# Reshaping a nanobody's CDR3 against a Shewanella protein

A leucine on a helix of the target sits at a busy spot in this site, where the starting nanobody meets both its greasy side chain and its backbone. The target is a Secretin/TonB short N-terminal domain-containing protein from Shewanella, possibly just one domain of it. All structures and outcomes here are computed, and none has been checked by experiment.

Target sequence: MKDDTVKNIAGILLLLSLTACNSNTQTPVSSDRCDVSSDYQLDFQRLDETLQQIAHGSGCFIEADLNEIGAVKPNAVIGRYSVLQAVEQAIAGKGLTVKRDKQNGLTISKA

Starting nanobody: EVQLVESGGGLVQPGGSLRLSCAASDYTFSRYDMGWYRQAPGKGREFVAAIEISGITEYADSVKGRFTISRDNSKNTVYLQMNSLRAEDTAVYYCAAFFTGGSGLSYWGQGTQVTVSS

In silico complex, binder last:
């Protein structure tokens, strides 16, 4: 049992609580899916393809009007990035911005 | 890339009916939730109706009971049947496609004009 935080709660029988396994807190704020890192290897000619791959399965809700920005040629996203960092890499220098607009949510628009 | 082309708009008298169609260019049409939005002059874009991949539908309160959205995945087409039209339904109607999987990534058509006047 590597979760000693529970054991250190005084006064309560070993409960439990458990939940947190957090031993190695290497994860950043665990509550926002846009901060979860993955390994990417994306080198599409169109931003709409890159964004669809970044968003798929991430749990991070990425809003964008693809008629407006989908044809932009993105930068390659190769390496380990959080979802937000992957979007930032893809759009850097392209006249676009990304912002957090809610928990687990990003919006991309023209700068 | 998804291209959406609306058709079926026109001029109609109050109480009349129109059927809008939106044809999509992408063979993966069945992976999109589809919707209709409208924009009257001087106003913001307003939700009208949506249909999910699963077939679940949703409508704005102002159109419930008068409008019906449907989709035909074999033809990559979404429809909006508009009955009992009123002057306040006058607007440009836009078709929208949303990539499912929890994203807000969207494509929009160019719009079709619907005018309801006597």
């Amino acid at each position: 049992m590597k979760d000693d935080t529970v054991k250190n709660i005084a006064g309560i029988l070993l409960l439990l609580s458990l939940t947190a396994c957090n031993s190695n807190t290497q994860t950043p704020v665990s509550s926002d899916r846009c901060d979860v890192s993955s390994d990417y290897q994306l080198d599409f000619q169109r931003l709409d393809e890159t964004l669809q791959q970044i968003a798929h399965g991430s749990g991070c809700f990425i809003e964008a009007d693809l008629n407006e920005i989908g044809a932009v040629k993105p930068n390659a996203v190769i390496g380990r990035y959080s979802v937000l960092q992957a979007v930032e890499q893809a759009i850097a220098g392209k006249g676009l911005t990304v912002k957090r607009d809610k928990q687990n949510g990003l919006t991309i628009s023209k700068a | 890339e998804v291209q959406l082309v609306e058709s079926g708009g026109g001029l109609v008298q109050p109480g009349g009916s129109l059927r809008l169609s939106c044809a999509a260019s992408d063979y993966t049409f069945s992976r999109y939730d589809m919707g209709w939005y409208r924009q009257a002059p001087g106003k913001g874009r307003e939700f009208v109706a949506a249909i999910e991949i699963s077939g679940i539908t949703e409508y704005a309160d102002s159109v419930k009971g008068r409008f019906t959205i449907s989709r035909d995945n074999s033809k990559n087409t979404v429809y909006l049947q508009m009955n009992s039209l009123r002057a306040e339904d006058t607007a440009v109607y836009y078709c929208a496609a949303f990539f499912t999987g929890g994203s807000g990534l969207s494509y929009w058509g160019q719009g079709t004009q619907v005018t309801v006047s006597s």

Numbering runs sequentially along each chain, with no antibody scheme. That leucine is the target's Leu66, and the binder's third variable loop, CDR3, makes most of the contacts around it. From the framework, the binder's Glu1 forms a salt bridge with target Arg46, and its Trp108 backbone hydrogen-bonds to target Asn67.

Every change below lies in the binder's CDR3. Each candidate is built on the best design so far and compared with it, and only changes that improve on it are carried forward.

## CDR3 along the target's backbone

The sequence containing p.Ser106Tyr/p.Tyr107His is predicted to bind much more loosely. The binder's Ser106 pairs its backbone with target Ala64 and Leu66, while its Tyr107 hydrogen-bonds to Asp48 and Gln52 and rests against Leu66. Histidine's shorter reach may matter, but the candidate has no reliable placement to inspect.

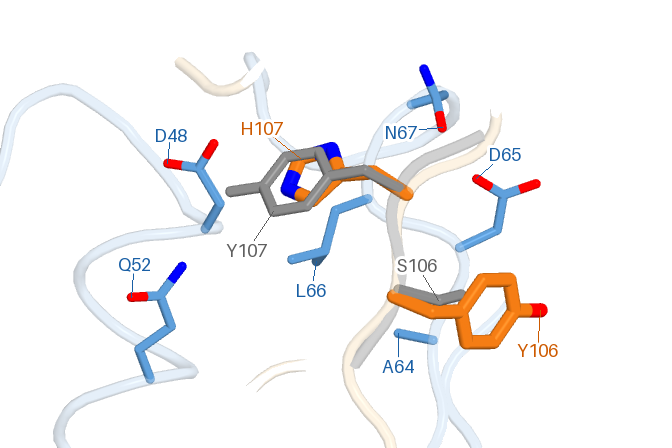
Overlay of p.Ser106Tyr/p.Tyr107His on the earlier pose, with old side chains gray, new ones orange and target residues, including Asp48, Gln52 and Leu66, blue. Here and below, any dashes link polar atoms that lie close in one sampled model; the description keeps to bonds found in a majority of the models.

The bottom line on p.Gly102Pro/p.Leu105Ser is far poorer predicted binding. The binder's Gly102 only grazes target Cys60 and Phe61, but its Leu105 nestles among Leu51, Gln52, Ile62 and Leu66. A small, polar serine would leave that mostly hydrophobic patch uncovered, though proline may also contribute. No dependable complex emerges.

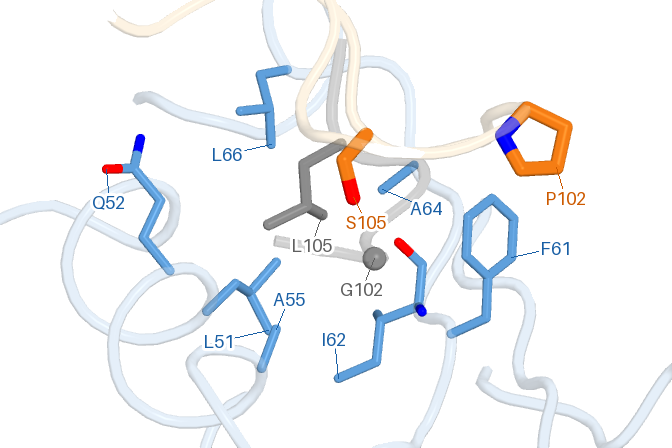
Overlay of p.Gly102Pro/p.Leu105Ser on the earlier pose, near target Leu51, Phe61, Ile62 and Leu66.

For the p.Leu105Ile/p.Ser106Thr variant, modelled binding deteriorates sharply. Both changes look conservative, yet each adds a branch next to the backbone where the binder hydrogen-bonds to target Ile62, Ala64 and Leu66. Crowding there is one possible reason the docking becomes uncertain.

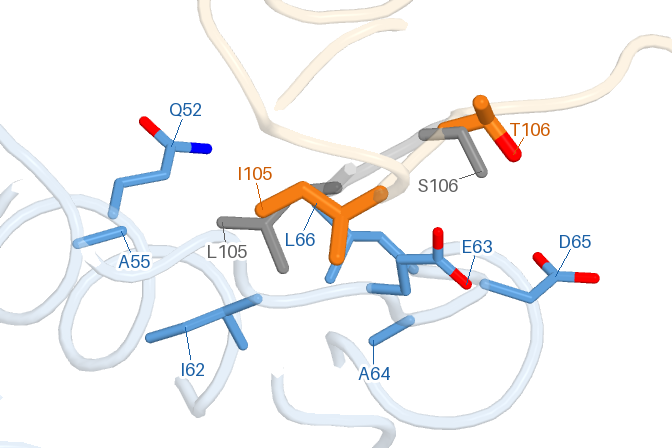
Overlay of p.Leu105Ile/p.Ser106Thr on the earlier pose, beside target Ile62, Ala64 and Leu66.

The p.Ser103Phe/p.Tyr107Asn candidate is predicted to be a much worse binder. The binder's Ser103 only brushes target Ala55, Phe61 and Ile62, so phenylalanine adds bulk at the margin, while asparagine removes the ring lying against Leu66. Without a trustworthy pose, the two effects cannot be separated.

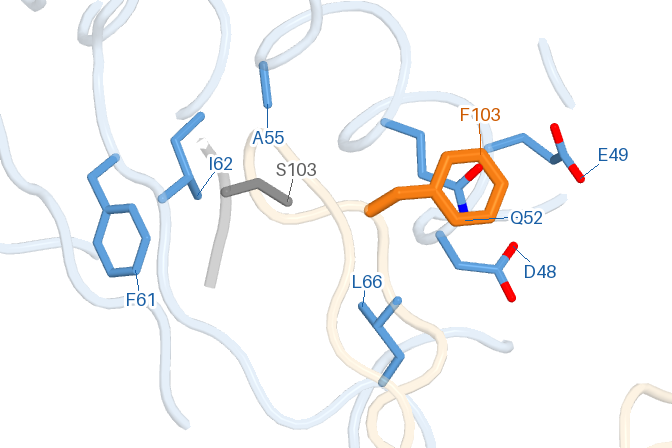
Overlay of p.Ser103Phe on the earlier pose, with target Ala55, Phe61 and Ile62.

With p.Gly104Met/p.Leu105Ile, the nanobody is expected to hold the target far more loosely. Its Gly104 makes backbone hydrogen bonds with target Ile62 and Ala64, a close approach that a side chain might obstruct. Isoleucine also reshapes the neighbouring hydrophobic contact, and no clear binding position is found.

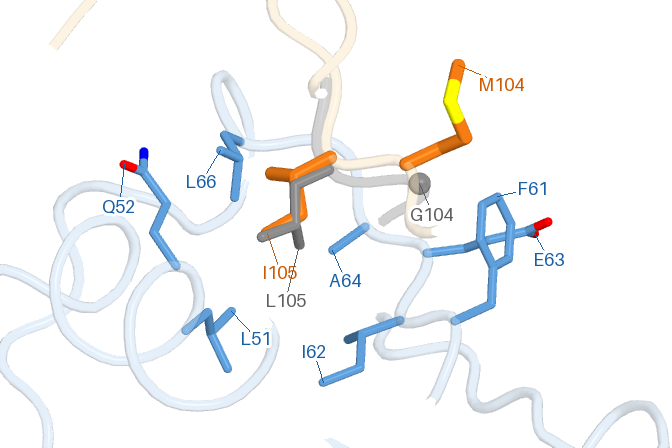
Overlay of p.Gly104Met/p.Leu105Ile on the earlier pose, along target Ile62, Glu63 and Ala64.

## Around the target's Glu63, Gln52 and Asp48

The bottom line on p.Thr100Ser/p.Ser106Lys is improved predicted binding, and both changes are kept. Binder position 100 has no steady contact before or after. Lys106 retains the backbone pairing with target Ala64 and Leu66, and trades serine's additional hydrogen bond to Ala64 for a salt bridge with Glu63. That charge pairing plausibly helps, although it is not tested alone. Meanwhile, the binder's Leu105 loses touch with Gln52.

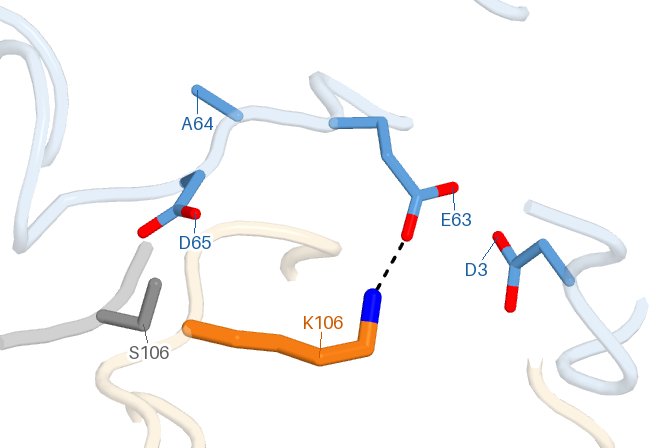
Close-up of p.Ser106Lys with target Glu63, Ala64 and Asp65.

For the p.Phe99Tyr/p.Tyr107Leu variant, predicted binding falls steeply. In the best design so far, Phe99 leans on target Gln52 and Leu66, and Tyr107 touches Leu66 and hydrogen-bonds to Asp48. The changes add a hydroxyl to one ring and remove the other ring altogether. Either could account for the unreliable placement.

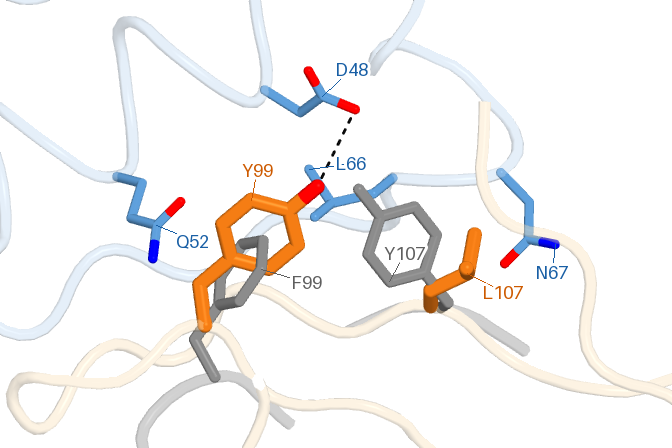
Close-up of p.Phe99Tyr/p.Tyr107Leu with target Asp48, Gln52 and Leu66.

The p.Phe99Leu/p.Leu105Ile candidate comes out as a far weaker binder in the prediction, with no settled pose. Both new side chains remain hydrophobic, so greasiness alone seems insufficient for the surface formed by target Leu51, Gln52, Ile62 and Leu66. Shape probably matters too.

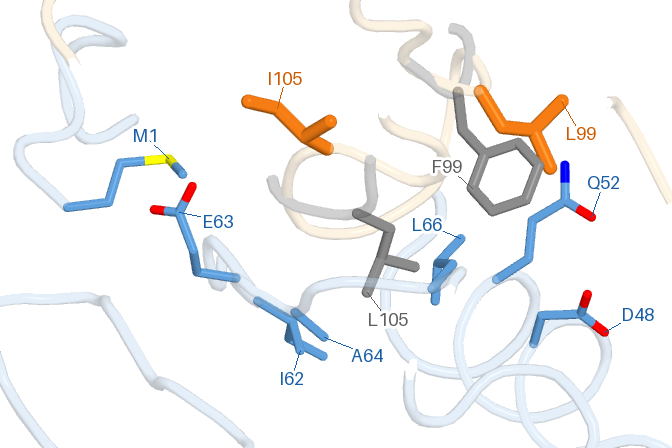
Overlay of p.Phe99Leu/p.Leu105Ile on the earlier pose, near target Gln52, Ile62 and Leu66.

The sequence containing p.Phe99His/p.Gly104Phe is modelled as binding much less tightly. Histidine makes the ring against target Gln52 and Leu66 more polar, and phenylalanine puts bulk where the binder's backbone meets Ile62 and Ala64. The resulting complex is too uncertain to show which matters more.

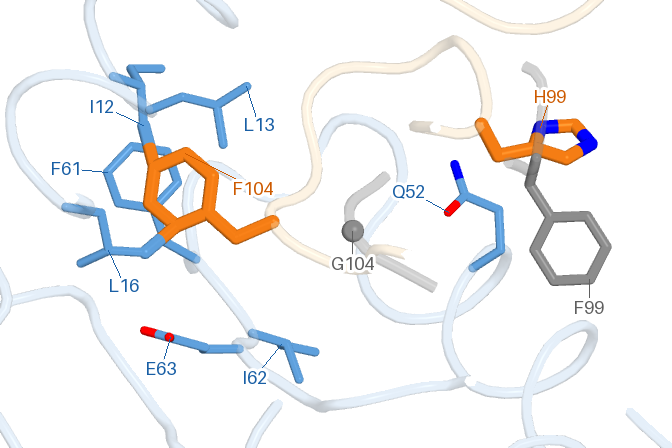
Close-up of p.Phe99His/p.Gly104Phe with target Gln52, Phe61 and Ile62.

The verdict on p.Tyr107Asp is much poorer predicted binding, and here a single change is responsible. Aspartate removes the ring that covers target Leu66 and replaces a hydrogen-bond donor to Asp48 with a like charge. Lost packing and repulsion are both reasonable inferences, though no credible pose confirms them.

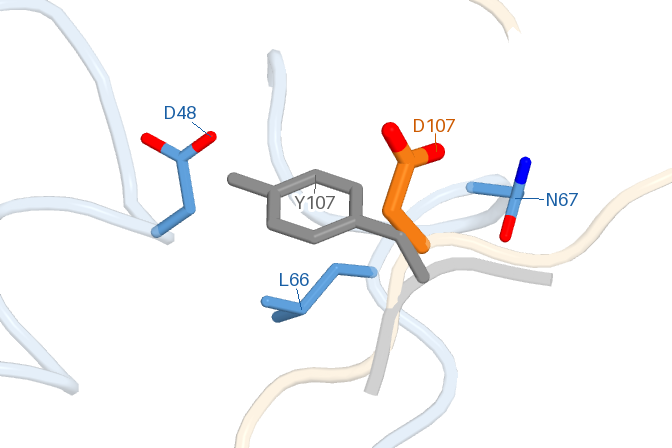
Overlay of p.Tyr107Asp on the earlier pose, beside target Asp48, Leu66 and Asn67.

For the p.Phe99Tyr/p.Leu105Glu variant, computed binding worsens greatly and the docking is doubtful. Glutamate would bring a charge among target Leu51, Ile62 and Leu66, which offer nothing to repay the cost of shedding its water. The added hydroxyl near Gln52 could share the blame.

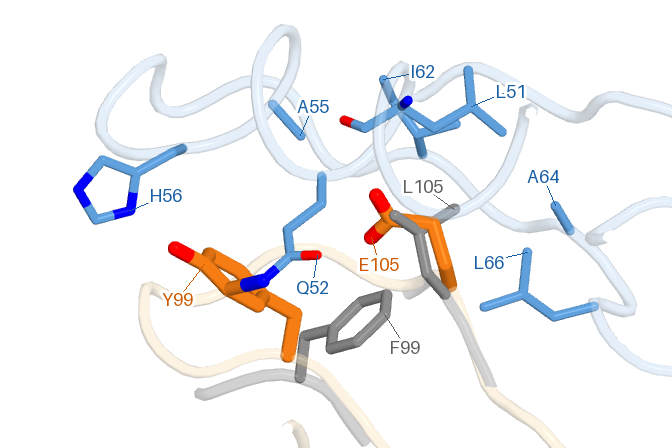
Close-up of p.Phe99Tyr/p.Leu105Glu with target Leu51, Gln52, Ile62 and Leu66.

## The middle of CDR3 and its flanks

The p.Gly102Val candidate is predicted to be a better binder and becomes the best design so far. Where glycine only skims target Phe61, valine rests against His56, and the binder's Leu105 gains contact with Ala64. In exchange, its Phe99 leaves Leu66, and its Gly104 and Leu105 lose their backbone bonds to Ile62. The added packing apparently outweighs those losses.

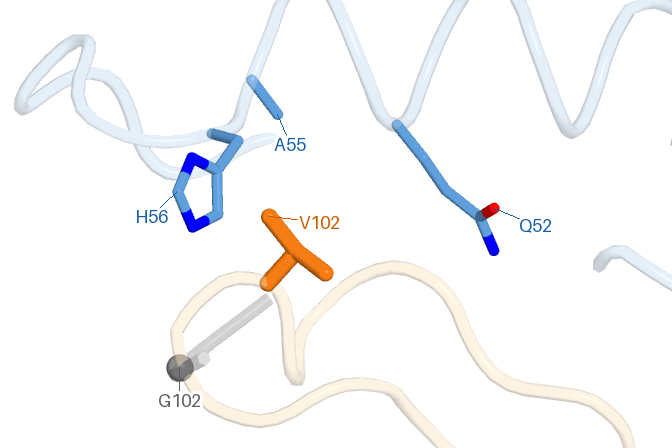
Close-up of p.Gly102Val with target Gln52, Ala55 and His56, the old binder laid onto the new pose.

The sequence containing p.Ser103Pro/p.Tyr107Trp is predicted to bind more tightly, and both changes carry forward. Proline, like serine, only grazes target Phe61, but it may stiffen the loop. Tryptophan lies against Asp48 and Leu66 as tyrosine does, without the hydrogen bond to Asp48. That bond therefore looks dispensable, although neither change can be credited alone.

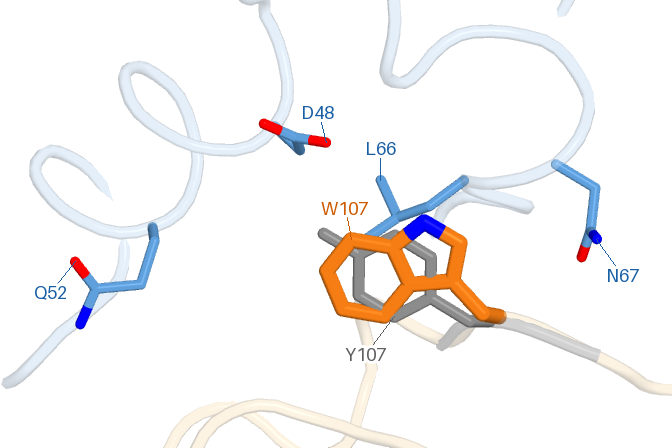
Close-up of p.Tyr107Trp with target Asp48, Gln52 and Leu66.

The bottom line on p.Leu105Phe/p.Trp107Phe is a large drop in predicted binding. One phenylalanine must fit where leucine meets target Leu51, Ile62, Ala64 and Leu66, while the other offers less surface to Asp48 and Leu66. Crowding at the first site or poorer coverage at the second could explain the lack of a convincing complex.

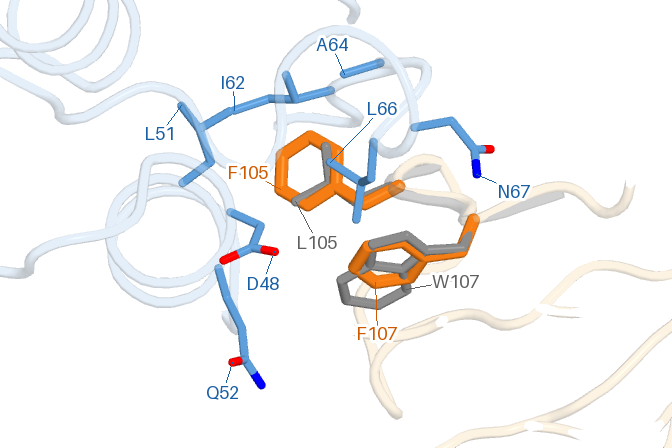
Close-up of p.Leu105Phe/p.Trp107Phe with target Asp48, Leu51, Ile62 and Leu66.

For the p.Val102Leu/p.Gly104Pro variant, modelled binding declines severely and the placement is unresolved. Leucine lengthens the side chain facing target His56. Proline restricts the backbone and lacks an amide hydrogen, so it may disturb the pairing that the binder's Gly104 makes with Ala64.

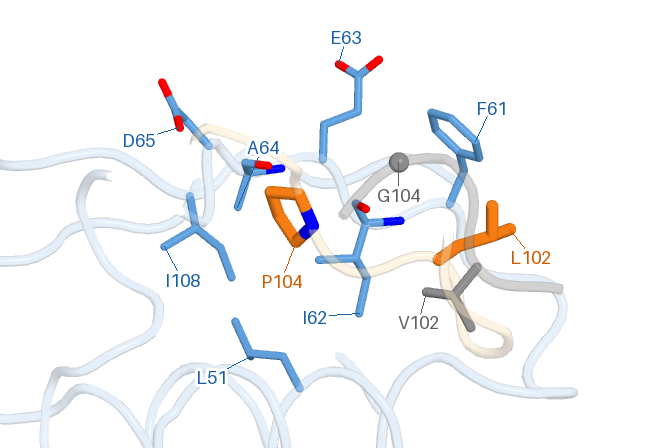
Overlay of p.Val102Leu/p.Gly104Pro on the earlier pose, near target Phe61, Ile62 and Ala64.

## The face around the target's Leu51 and Gln52

The p.Phe98His/p.Phe99Val candidate is expected to bind better, and both changes are adopted. Binder position 98 makes no lasting contact with either side chain, and Val99 keeps phenylalanine's contact with target Gln52. The binder's Val102 and Leu105 now also reach Gln52, and its Glu1 regains packing against Arg46. A smaller residue at 99 may let the loop settle closer, but an indirect effect of His98 is also possible.

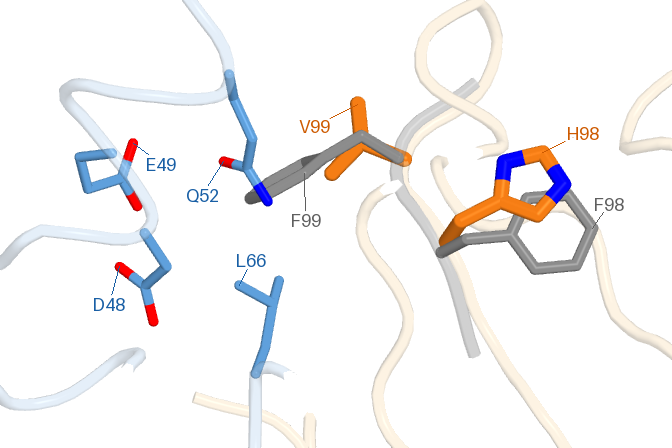
Close-up of p.Phe98His/p.Phe99Val with target Asp48, Gln52 and Leu66.

The sequence containing p.Val102Leu/p.Leu105Thr is predicted to bind far more weakly and cannot be placed with assurance. The binder's Val102 spans target Gln52 and His56, where leucine may fit differently. Threonine is shorter and more polar than Leu105, and probably covers less of Leu51, Ile62 and Leu66.

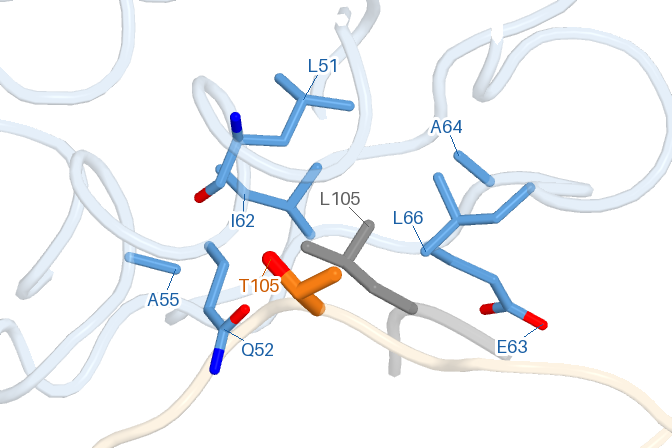
Close-up of p.Leu105Thr with target Leu51, Gln52, Ile62 and Leu66.

The verdict on p.Leu105Glu/p.Trp107Glu is far poorer computed binding. The nanobody takes a different pose, with its Glu105 near the like charge of target Asp65 and its Glu107 making no steady contact. Two acids appear ill suited to a hydrophobic patch bordered by the target's own acidic residues.

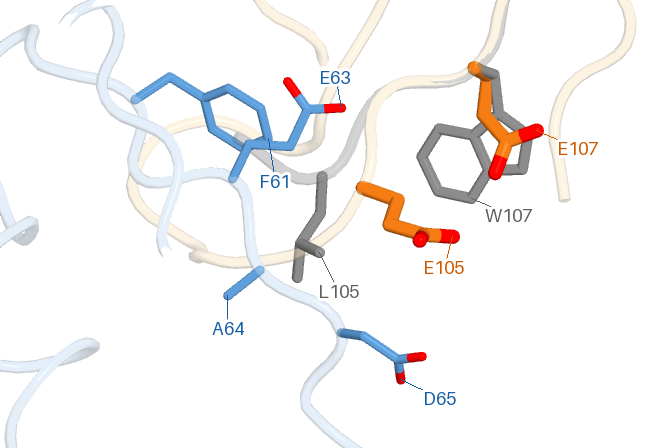
Close-up of p.Leu105Glu/p.Trp107Glu with target Glu63, Ala64 and Asp65, the old binder laid onto the new pose.

For the p.Leu105Trp variant, predicted binding deteriorates drastically, with no reliable pose. This lone change shows that more hydrophobic surface need not help. The space among target Leu51, Gln52, Ile62, Ala64 and Leu66 seems to suit leucine's particular shape, and tryptophan is probably too large for it.

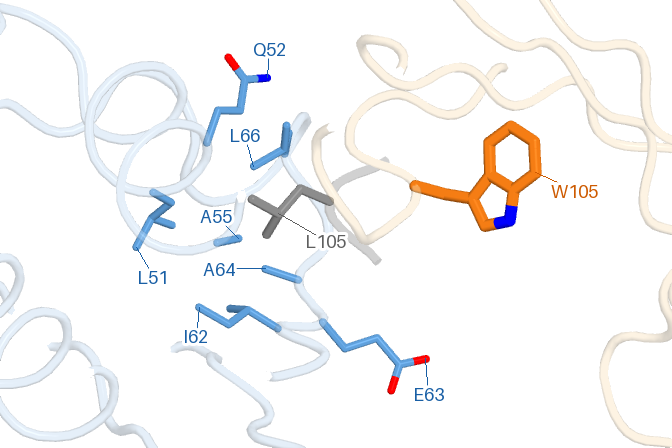
Overlay of p.Leu105Trp on the earlier pose, among target Leu51, Gln52, Ile62, Ala64 and Leu66.

## The whole interface

The best design overall carries p.Phe98His/p.Phe99Val/p.Thr100Ser/p.Gly102Val/p.Ser103Pro/p.Ser106Lys/p.Tyr107Trp. It is predicted to bind far better than the starting nanobody, and its interface is modelled with confidence.

Final nanobody: EVQLVESGGGLVQPGGSLRLSCAASDYTFSRYDMGWYRQAPGKGREFVAAIEISGITEYADSVKGRFTISRDNSKNTVYLQMNSLRAEDTAVYYCAAHVSGVPGLKWWGQGTQVTVSS

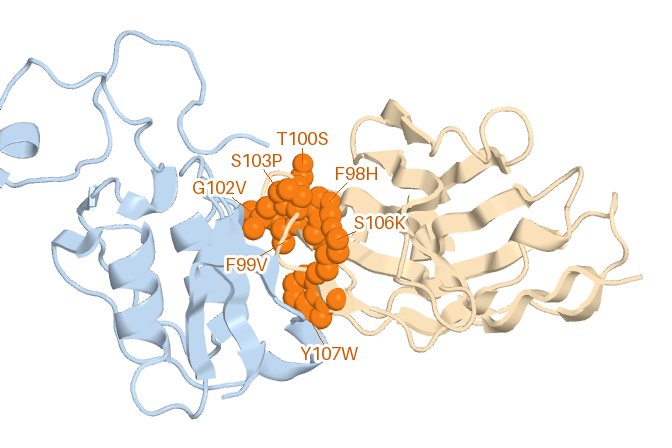
The whole final complex, with the target pale blue, the binder pale orange and side chains that differ from the start as orange spheres.

The predictions favor a binder centred on leucine at 105, set among target Leu51, Gln52, Ile62, Ala64 and Leu66. Every candidate replacing it fares much worse, although only tryptophan is tested alone. They also favor a large aromatic residue at 107, tryptophan or tyrosine, against target Asp48 and Leu66.

Alongside these, the binder's Gly104 and Lys106 pair with the target's backbone, the first at Ala64 and the second at Ala64 and Leu66. Lysine's salt bridge to Glu63 does not appear in the final model, so the backbone pairing is the more durable feature. Compact side chains suit the rim: valine at 99 against target Gln52, valine at 102 against Gln52 and His56, and proline at 103 against Phe61. Of these, only Val102 has a benefit shown in isolation. The framework's Glu1 and Trp108 keep their links to target Arg46 and Asn67.

The predictions argue against acids at binder positions 105 and 107, against altering the size or branching of Leu105 and, on the evidence of paired changes only, against replacing Gly104.